A phenylalanine on a strand near the N-terminus lies at the heart of this site, beside helices bearing both hydrophobic and charged side chains. The target is a type II toxin-antitoxin system RelE/ParE family toxin from Bacteria candidate phyla, possibly just one domain of it.

Target: MHFTFSESASRDVKKLPKNIQKRLRTKLRHCQSAAEPLSFGKRLSKHQVATHRFRVGAYRLLVKQTGQELRILRVRHRKDVYKT

Starting nanobody: EVQLVESGGGLVEAGGSLRLSCVASGLTSSLKVEAWFRQVPGQEREFVSHIYVNFGFPYYADSVKGRFTISRDNAKNAMYLQMNELKPDDTAVYYCAARRRPTTSLGSAKAYEFWGQGTQVTVSS

Computed backbone of the complex, before any changes:
């Protein structure tokens, strides 16, 4: 399995502080190389688009799995995930 | 409008190392993903590795993971492939490739818009 980034997720990552980008990159490489990459995330049964949610420190990643691809849709601070 | 030029290929003994370079020129600011592919005559191009240009996030084919390292120098618009522990099966023409938008099929040659001319890597036993 491998991670890819949507246009929105790419913009989200670009806005993050450099040290947070480094932590994100390191964690994603670890997850991607693991025997069961999905075990690092939580399955979402009722989300209309995303299938999983991953956590990196205080940040949440909305992910859509399609086959062997883990497409990161958004990257947000956990306090921002529940804002409407 | 985007041009890619590979260099650094050559002949090396098994177990040896090579470093490939790919320099991009032209309208390069729009590039989002860059990749390495390789091809043996009579076969389709095989995915080797890709990297997200700005984020620096790499991905590797299983056949090269742990031996090859992709990196990028954004100031030089250059991408590199450090190839260690080379095997005769690594013998191929190596191509760099690039695309302007993120996509879901980054392991497919069809996903890439721009290609270099290739550099030969030959690993002798």
């Amino acid at each position: 399995m491998h991670f890819t980034f949507s246009e929105s997720a790419s913009r989200d990552v670009k806005k993050l502080p450099k040290n947070i980008q480094k932590r994100l990159r390191t964690k994603l490489r670890h997850c991607q190389s693991a025997a069961e990459p999905l075990s690092f995330g939580k399955r979402l049964s009722k989300h209309q688009v995303a299938t999983h949610r991953f956590r990196v420190g205080a940040y949440r990643l909305l992910v859509k799995q399609t086959g062997q691809e883990l497409r990161i849709l958004r990257v947000r601070h956990r306090k921002d995930v529940y804002k409407t | 409008e985007v041009q890619l030029v590979e260099s650094g290929g050559g002949l090396v003994e098994a177990g040896g190392s090579l470093r490939l370079s790919c320099v991009a020129s032209g309208l390069t600011s729009s590039l989002k993903v860059e990749a390495w592919f390789r091809q043996v005559p009579g076969q389709e191009r095989e995915f080797v590795s890709h990297i997200y240009v700005n984020f620096g996030f790499p991905y590797y084919a299983d056949s090269v993971k742990g031996r090859f390292t992709i990196s990028r120098d954004n100031a030089k618009n250059a991408m590199y492939l450090q190839m260690n522990e080379l095997k005769p099966d690594d013998t191929a023409v190596y191509y760099c490739a690039a695309r302007r938008r993120p996509t879901t099929s980054l392991g497919s040659a069809k996903a890439y818009e721009f290609w270099g001319q290739g550099t030969q890597v030959t690993v002798s036993s």

Every structure and every shift in binding described here is computed, and none has been checked by experiment. Numbering is sequential along each chain, rather than by an antibody scheme. Substitutions are made in the nanobody's best design so far, the template, and the residues they contact belong to the target.

## Trial 1

P becomes L at position 58 in CDR2, and P becomes I at position 102 in CDR3. P58 rests on target R29 and hydrogen-bonds through its backbone to Q32, while P102 meets E7. The result is a predicted loss. No reliable bound structure emerges, so the cause is unclear.

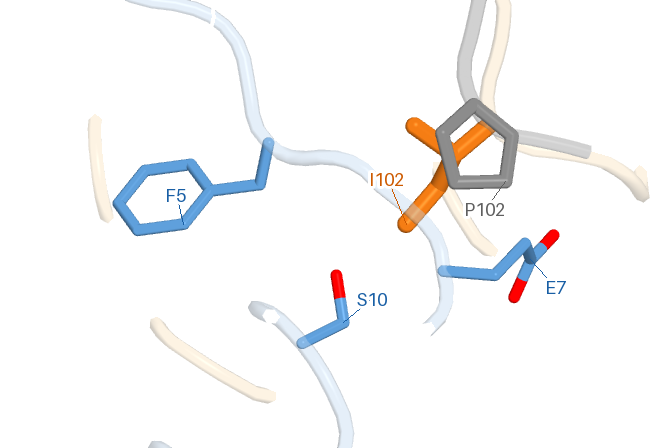
P to I at position 102 near target F5, E7 and S10, with the old side chain gray, the new one orange and the target blue. Here and below, any dashes link polar atoms that lie close in one sampled model; the text counts only contacts that most of the models share.

## Trial 2

The substitutions are F to L at position 55 and F to S at position 57. F55 contacts target F5, V13, Q21, L24, R25 and L28; F57 contacts F3, F5, R25, L28, R29 and Q32. Predicted affinity is far lower, and the placement is uncertain. Removing both rings probably leaves this hydrophobic patch underfilled.

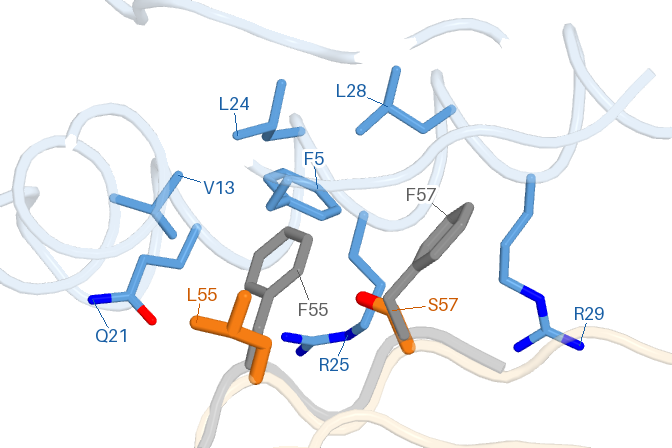
F to L at position 55 and F to S at 57, overlaid on the earlier pose near target F5, R25 and L28.

## Trial 3

Next come P to Y at position 58, which contacts target R29 and Q32, and T to H at position 103, which grazes T4. Predicted binding is essentially unchanged, and the template stays. Y58 hydrogen-bonds to R29 but loses Q32, perhaps an even trade. H103 only brushes T4 and E69.

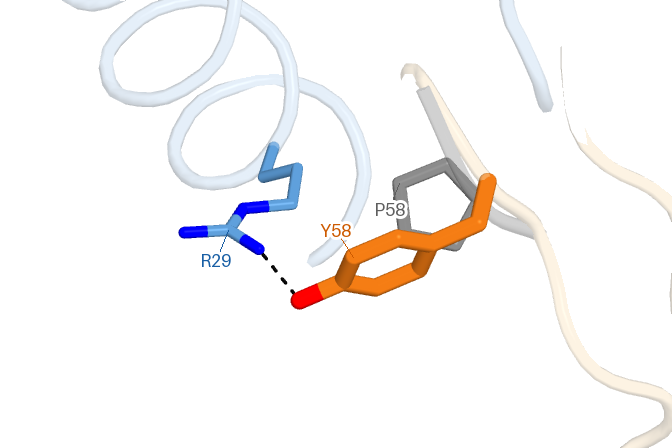
P to Y at position 58, beside target R29.

## Trial 4

F to W at position 55, on the target's hydrophobic patch, accompanies P to S at position 102, against E7. The modelled interaction gets weaker, with no dependable pose. Tryptophan may be too bulky, though serine could also be responsible.

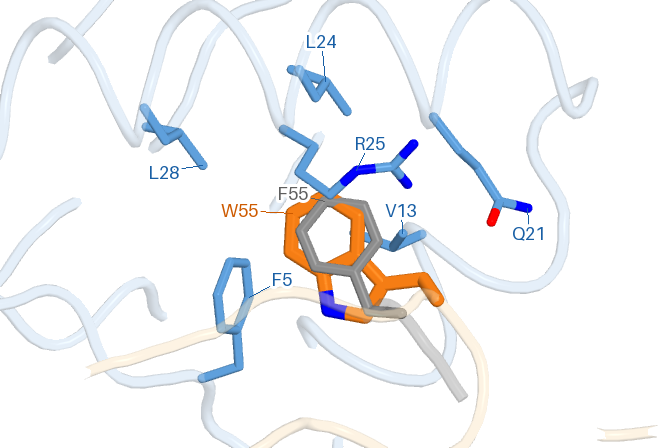
F to W at position 55, among target F5, V13, L24 and L28.

## Trial 5

The same positions, facing the patch and E7, now change from F to I at 55 and P to Y at 102. The pair is predicted to weaken binding. With the complex poorly defined, no contact explains why.

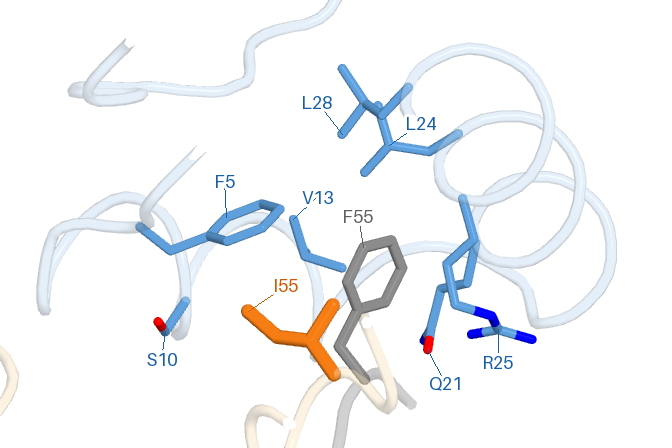
F to I at position 55, near target F5, V13 and R25.

## Trial 6

In CDR3, S becomes G at position 105 and G becomes L at position 107; neither original touches the target consistently. This brings a predicted gain and becomes the template. L107 lies against target H2, and G105 skims E69. Leucine plausibly adds buried surface while glycine lets the loop adjust, but their contributions are not separated.

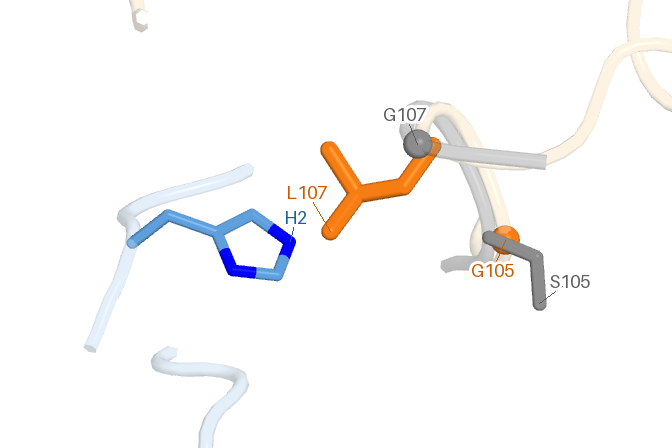
G to L at position 107 and S to G at 105, with target H2.

## Trial 7

Y to L at position 59 replaces a ring touching target H2 and Q32, and G to R at position 105 replaces the glycine near E69. Predicted affinity is lower. L59 keeps only H2, and R105 forms no salt bridge with E69. Nanobody Y52 and P58 also lose T4 and R29, suggesting a loosened CDR2.

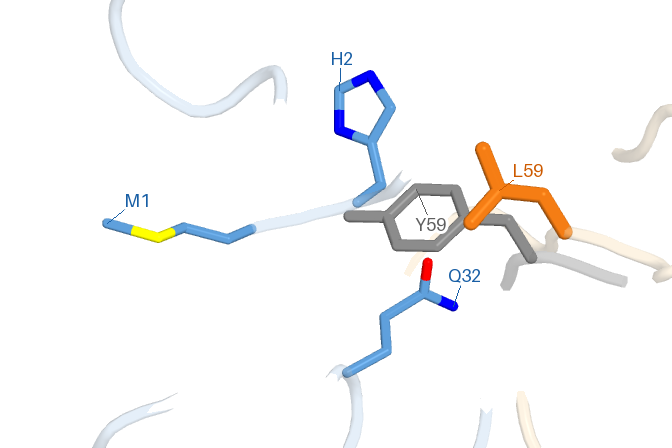
Y to L at position 59, near target M1, H2 and Q32.

## Trial 8

This trial makes Y to R at position 52 and F to Y at position 55. Y52 covers target T4 and F5 and hydrogen-bonds to the F5 backbone; F55 occupies the patch. A large predicted loss follows, without a trustworthy pose. Both substitutions bring more polarity to a largely nonpolar surface, which may be costly.

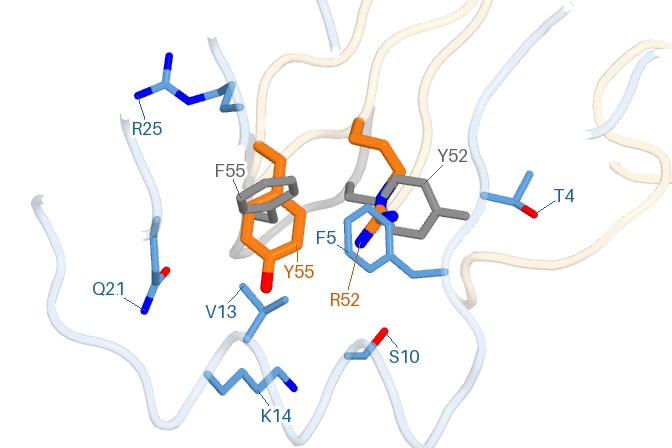
F to Y at position 55 and Y to R at 52, around target T4, F5 and V13.

## Trial 9

F to Y at position 55, on the patch, is paired with T to G at position 103, which lightly contacts target T4 and F5. The modelled interaction gets much weaker. The pose is unresolved, but tyrosine is again a suspect.

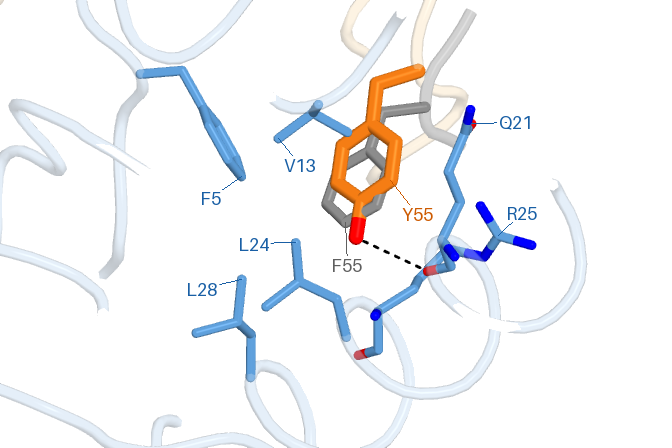
F to Y at position 55, facing target F5, L24 and L28.

## Trial 10

The same F to Y at position 55 joins L to M at position 106, which just reaches target T4. Binding is predicted to weaken sharply, again with no settled structure. Three different pairings point toward Y55, whose hydroxyl may be buried without a partner.

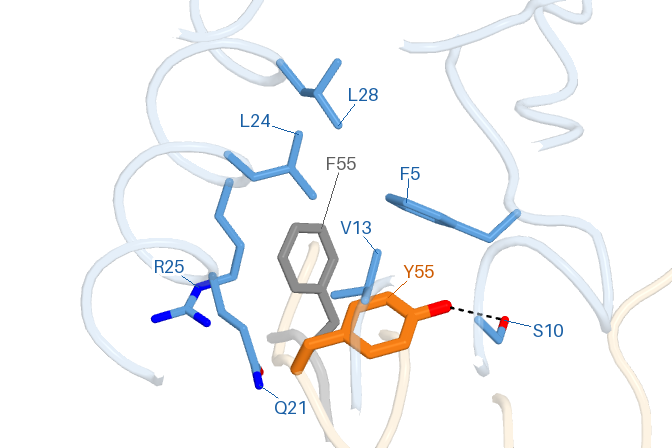
F to Y at position 55, amid target F5, V13, Q21 and R25.

## Trial 11

F to I at position 55 and P to Y at position 102 return, replacing the contacts with the patch and E7, now alongside nanobody G105 and L107. The predicted gain is large, and this becomes the template.

I55 contacts target F5, V13 and K14. Y102 spreads over S6, E7 and S10, hydrogen-bonding to S10. Nanobody H50 and N54 gain hydrogen bonds to target H2 and S10, respectively, while F57 leaves F3, R29 and Q32 and now reaches V13 and L24. Since this pair fares differently in trial 5, the remodelled CDR3 probably supports the shifted fit.

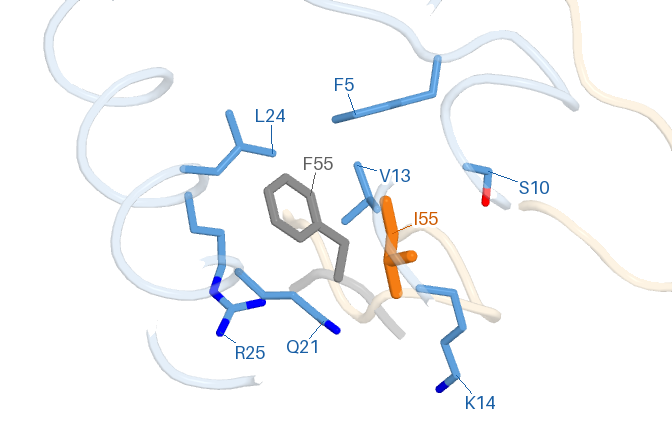
F to I at position 55, near target F5, V13 and K14.

## Trial 12

P becomes D at position 58, now against target R25, and T becomes P at position 103, marginally touching T4, E69 and R71. Predicted affinity falls. D58 forms a salt bridge with R29 and P103 a backbone hydrogen bond to R71, but nanobody H50 and N54 lose their bonds to H2 and S10. The new interactions apparently fail to compensate.

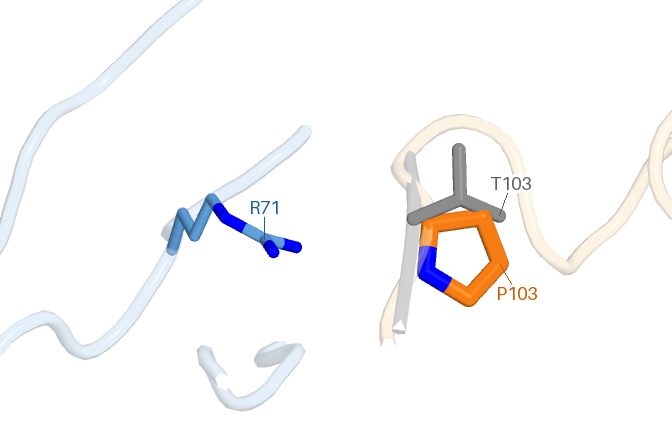
T to P at position 103, beside target R71.

## Trial 13

R to A at position 99 and R to K at position 101 alter CDR3 residues without steady target contacts. They are predicted to strengthen binding and are carried forward. Neither replacement engages the target, but nanobody Y102 gains a backbone hydrogen bond to target R71. The effect seems indirect, perhaps through loop shape or less positive charge facing a basic target.

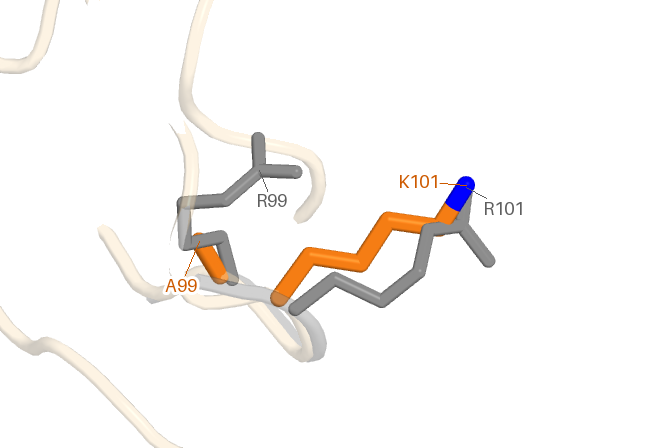
R to A at position 99 and R to K at 101, with no target residue close enough to draw.

## Trial 14

G to W at position 56 and L to I at position 107 replace a faint contact with target R25 and a firm one with H2. Predicted affinity is much lower. W56 leans on R25, but I107 scarcely reaches H2, and nanobody N54, I55 and F57 lose contacts with S10, K14 and V13. The added bulk may displace CDR2.

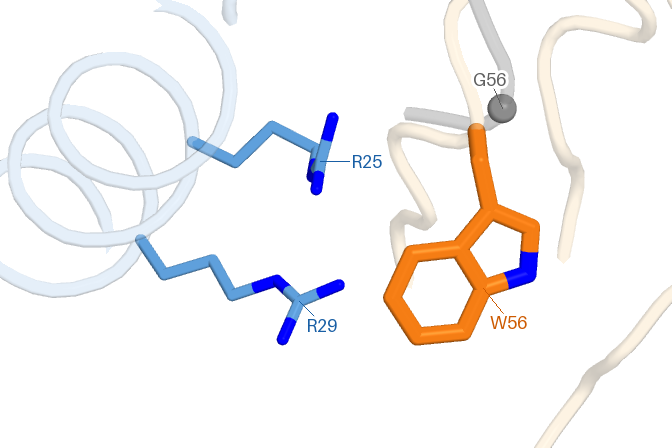
G to W at position 56, near target R25 and R29.

## Trial 15

F becomes L at position 57, which spans target F5, V13, L24, R25 and L28, and A becomes P at position 109, which has no steady contact. The modelled interaction weakens greatly. L57 reaches only F5, L28 and R29, and P109 stays unengaged. Nanobody Y52 switches its hydrogen bond from the F5 backbone to F3, suggesting that the interface slips.

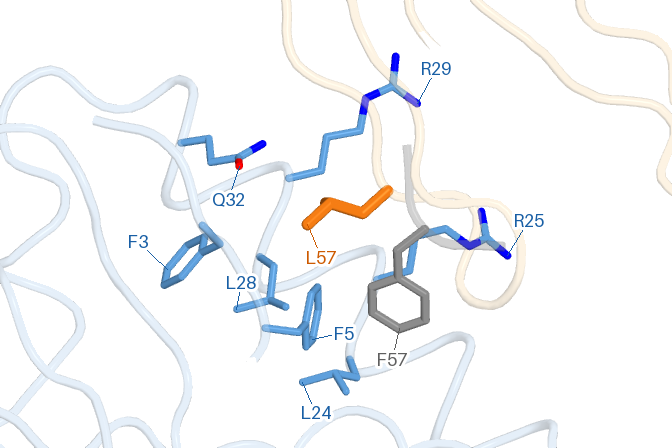
F to L at position 57, among target F5, L28 and R29.

## Trial 16

F to I at position 57, on the patch, comes with Y to N at position 59, against target H2 and Q32. There is a large predicted loss and no credible pose. The smaller side chains probably cannot cover what the rings do.

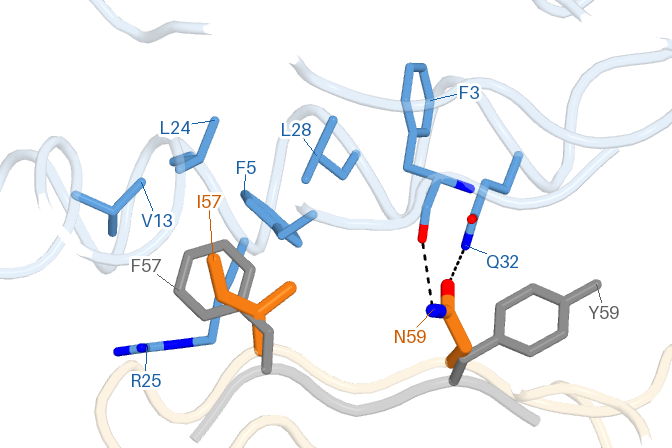
F to I at position 57 and Y to N at 59, near target H2, F5, L28 and Q32.

## Trial 17

The substitutions are Y to R at position 59, against target H2 and Q32, and G to R at position 105, whose backbone now hydrogen-bonds to E69. Predicted affinity drops steeply, and the placement is unreliable. As in trial 7, losing the ring, the glycine's flexibility or both may matter.

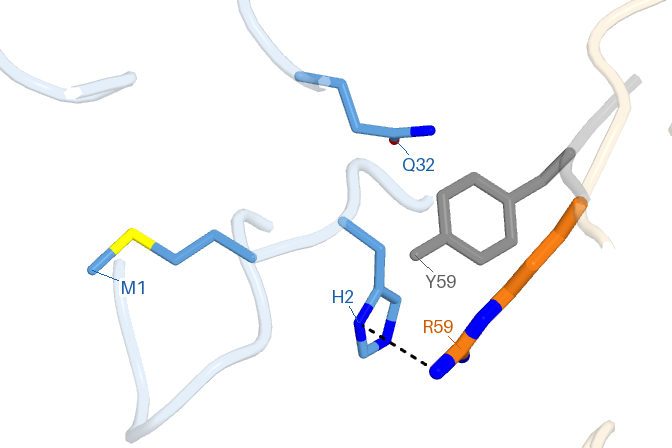
Y to R at position 59, beside target M1, H2 and Q32.

## Trial 18

L to F at position 106 and L to A at position 107 change one leucine that grazes target H2 and T4 and another that sits against H2. Binding is predicted to weaken greatly. F106 contacts H2 and T4 more closely, but A107 disengages, and nanobody H50 and N54 lose hydrogen bonds to H2, S10 and K14. Phenylalanine seems unable to stand in for its neighbouring leucine.

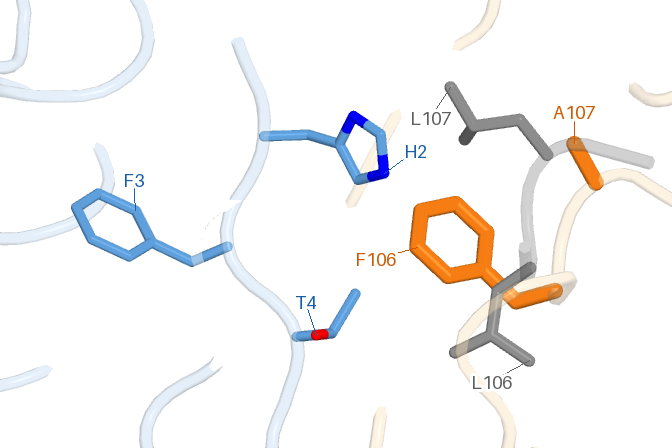
L to F at position 106 and L to A at 107, near target H2, F3 and T4.

## What this target wants

The best design comes from trial 13 and carries I55, A99, K101, Y102, G105 and L107. Its modelled interface is confident, and its predicted affinity is far above that of the start.

Final nanobody: EVQLVESGGGLVEAGGSLRLSCVASGLTSSLKVEAWFRQVPGQEREFVSHIYVNIGFPYYADSVKGRFTISRDNAKNAMYLQMNELKPDDTAVYYCAAARKYTTGLLSAKAYEFWGQGTQVTVSS

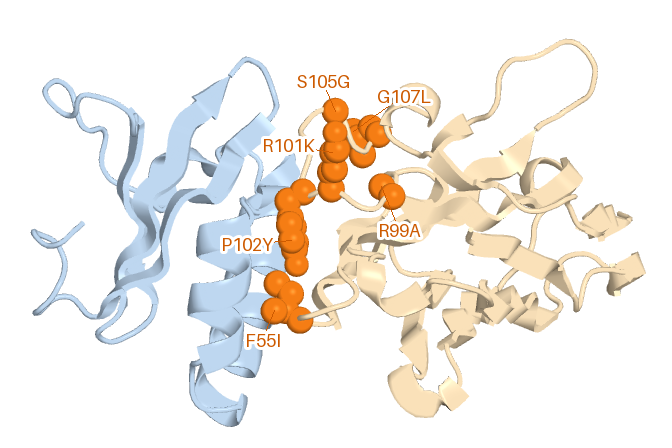
The final complex, with the target pale blue, the nanobody pale orange and substituted side chains as orange spheres.

The predictions favor hydrophobic CDR2 side chains around target F5: a phenylalanine at 57 reaching V13, L24 and L28, and a compact isoleucine at 55, provided it accompanies Y102 and the remodelled CDR3. Nanobody Y52 binds the F5 backbone, while H50, Y59 and L107 surround target H2. On the polar rim, N54 and Y102 hydrogen-bond to target S10, and the CDR3 backbone, with glycine at 105, meets E69 and R71.

They disfavor tyrosine or tryptophan at 55, bulk at 56, replacing the rings at 52, 57 or 59, arginine at 105, and exchanging leucine at 107. Because these substitutions all come in pairs, the warnings are inferences, firmest where several pairings agree, as for tyrosine at 55 and the loss of the ring at 57 or 59.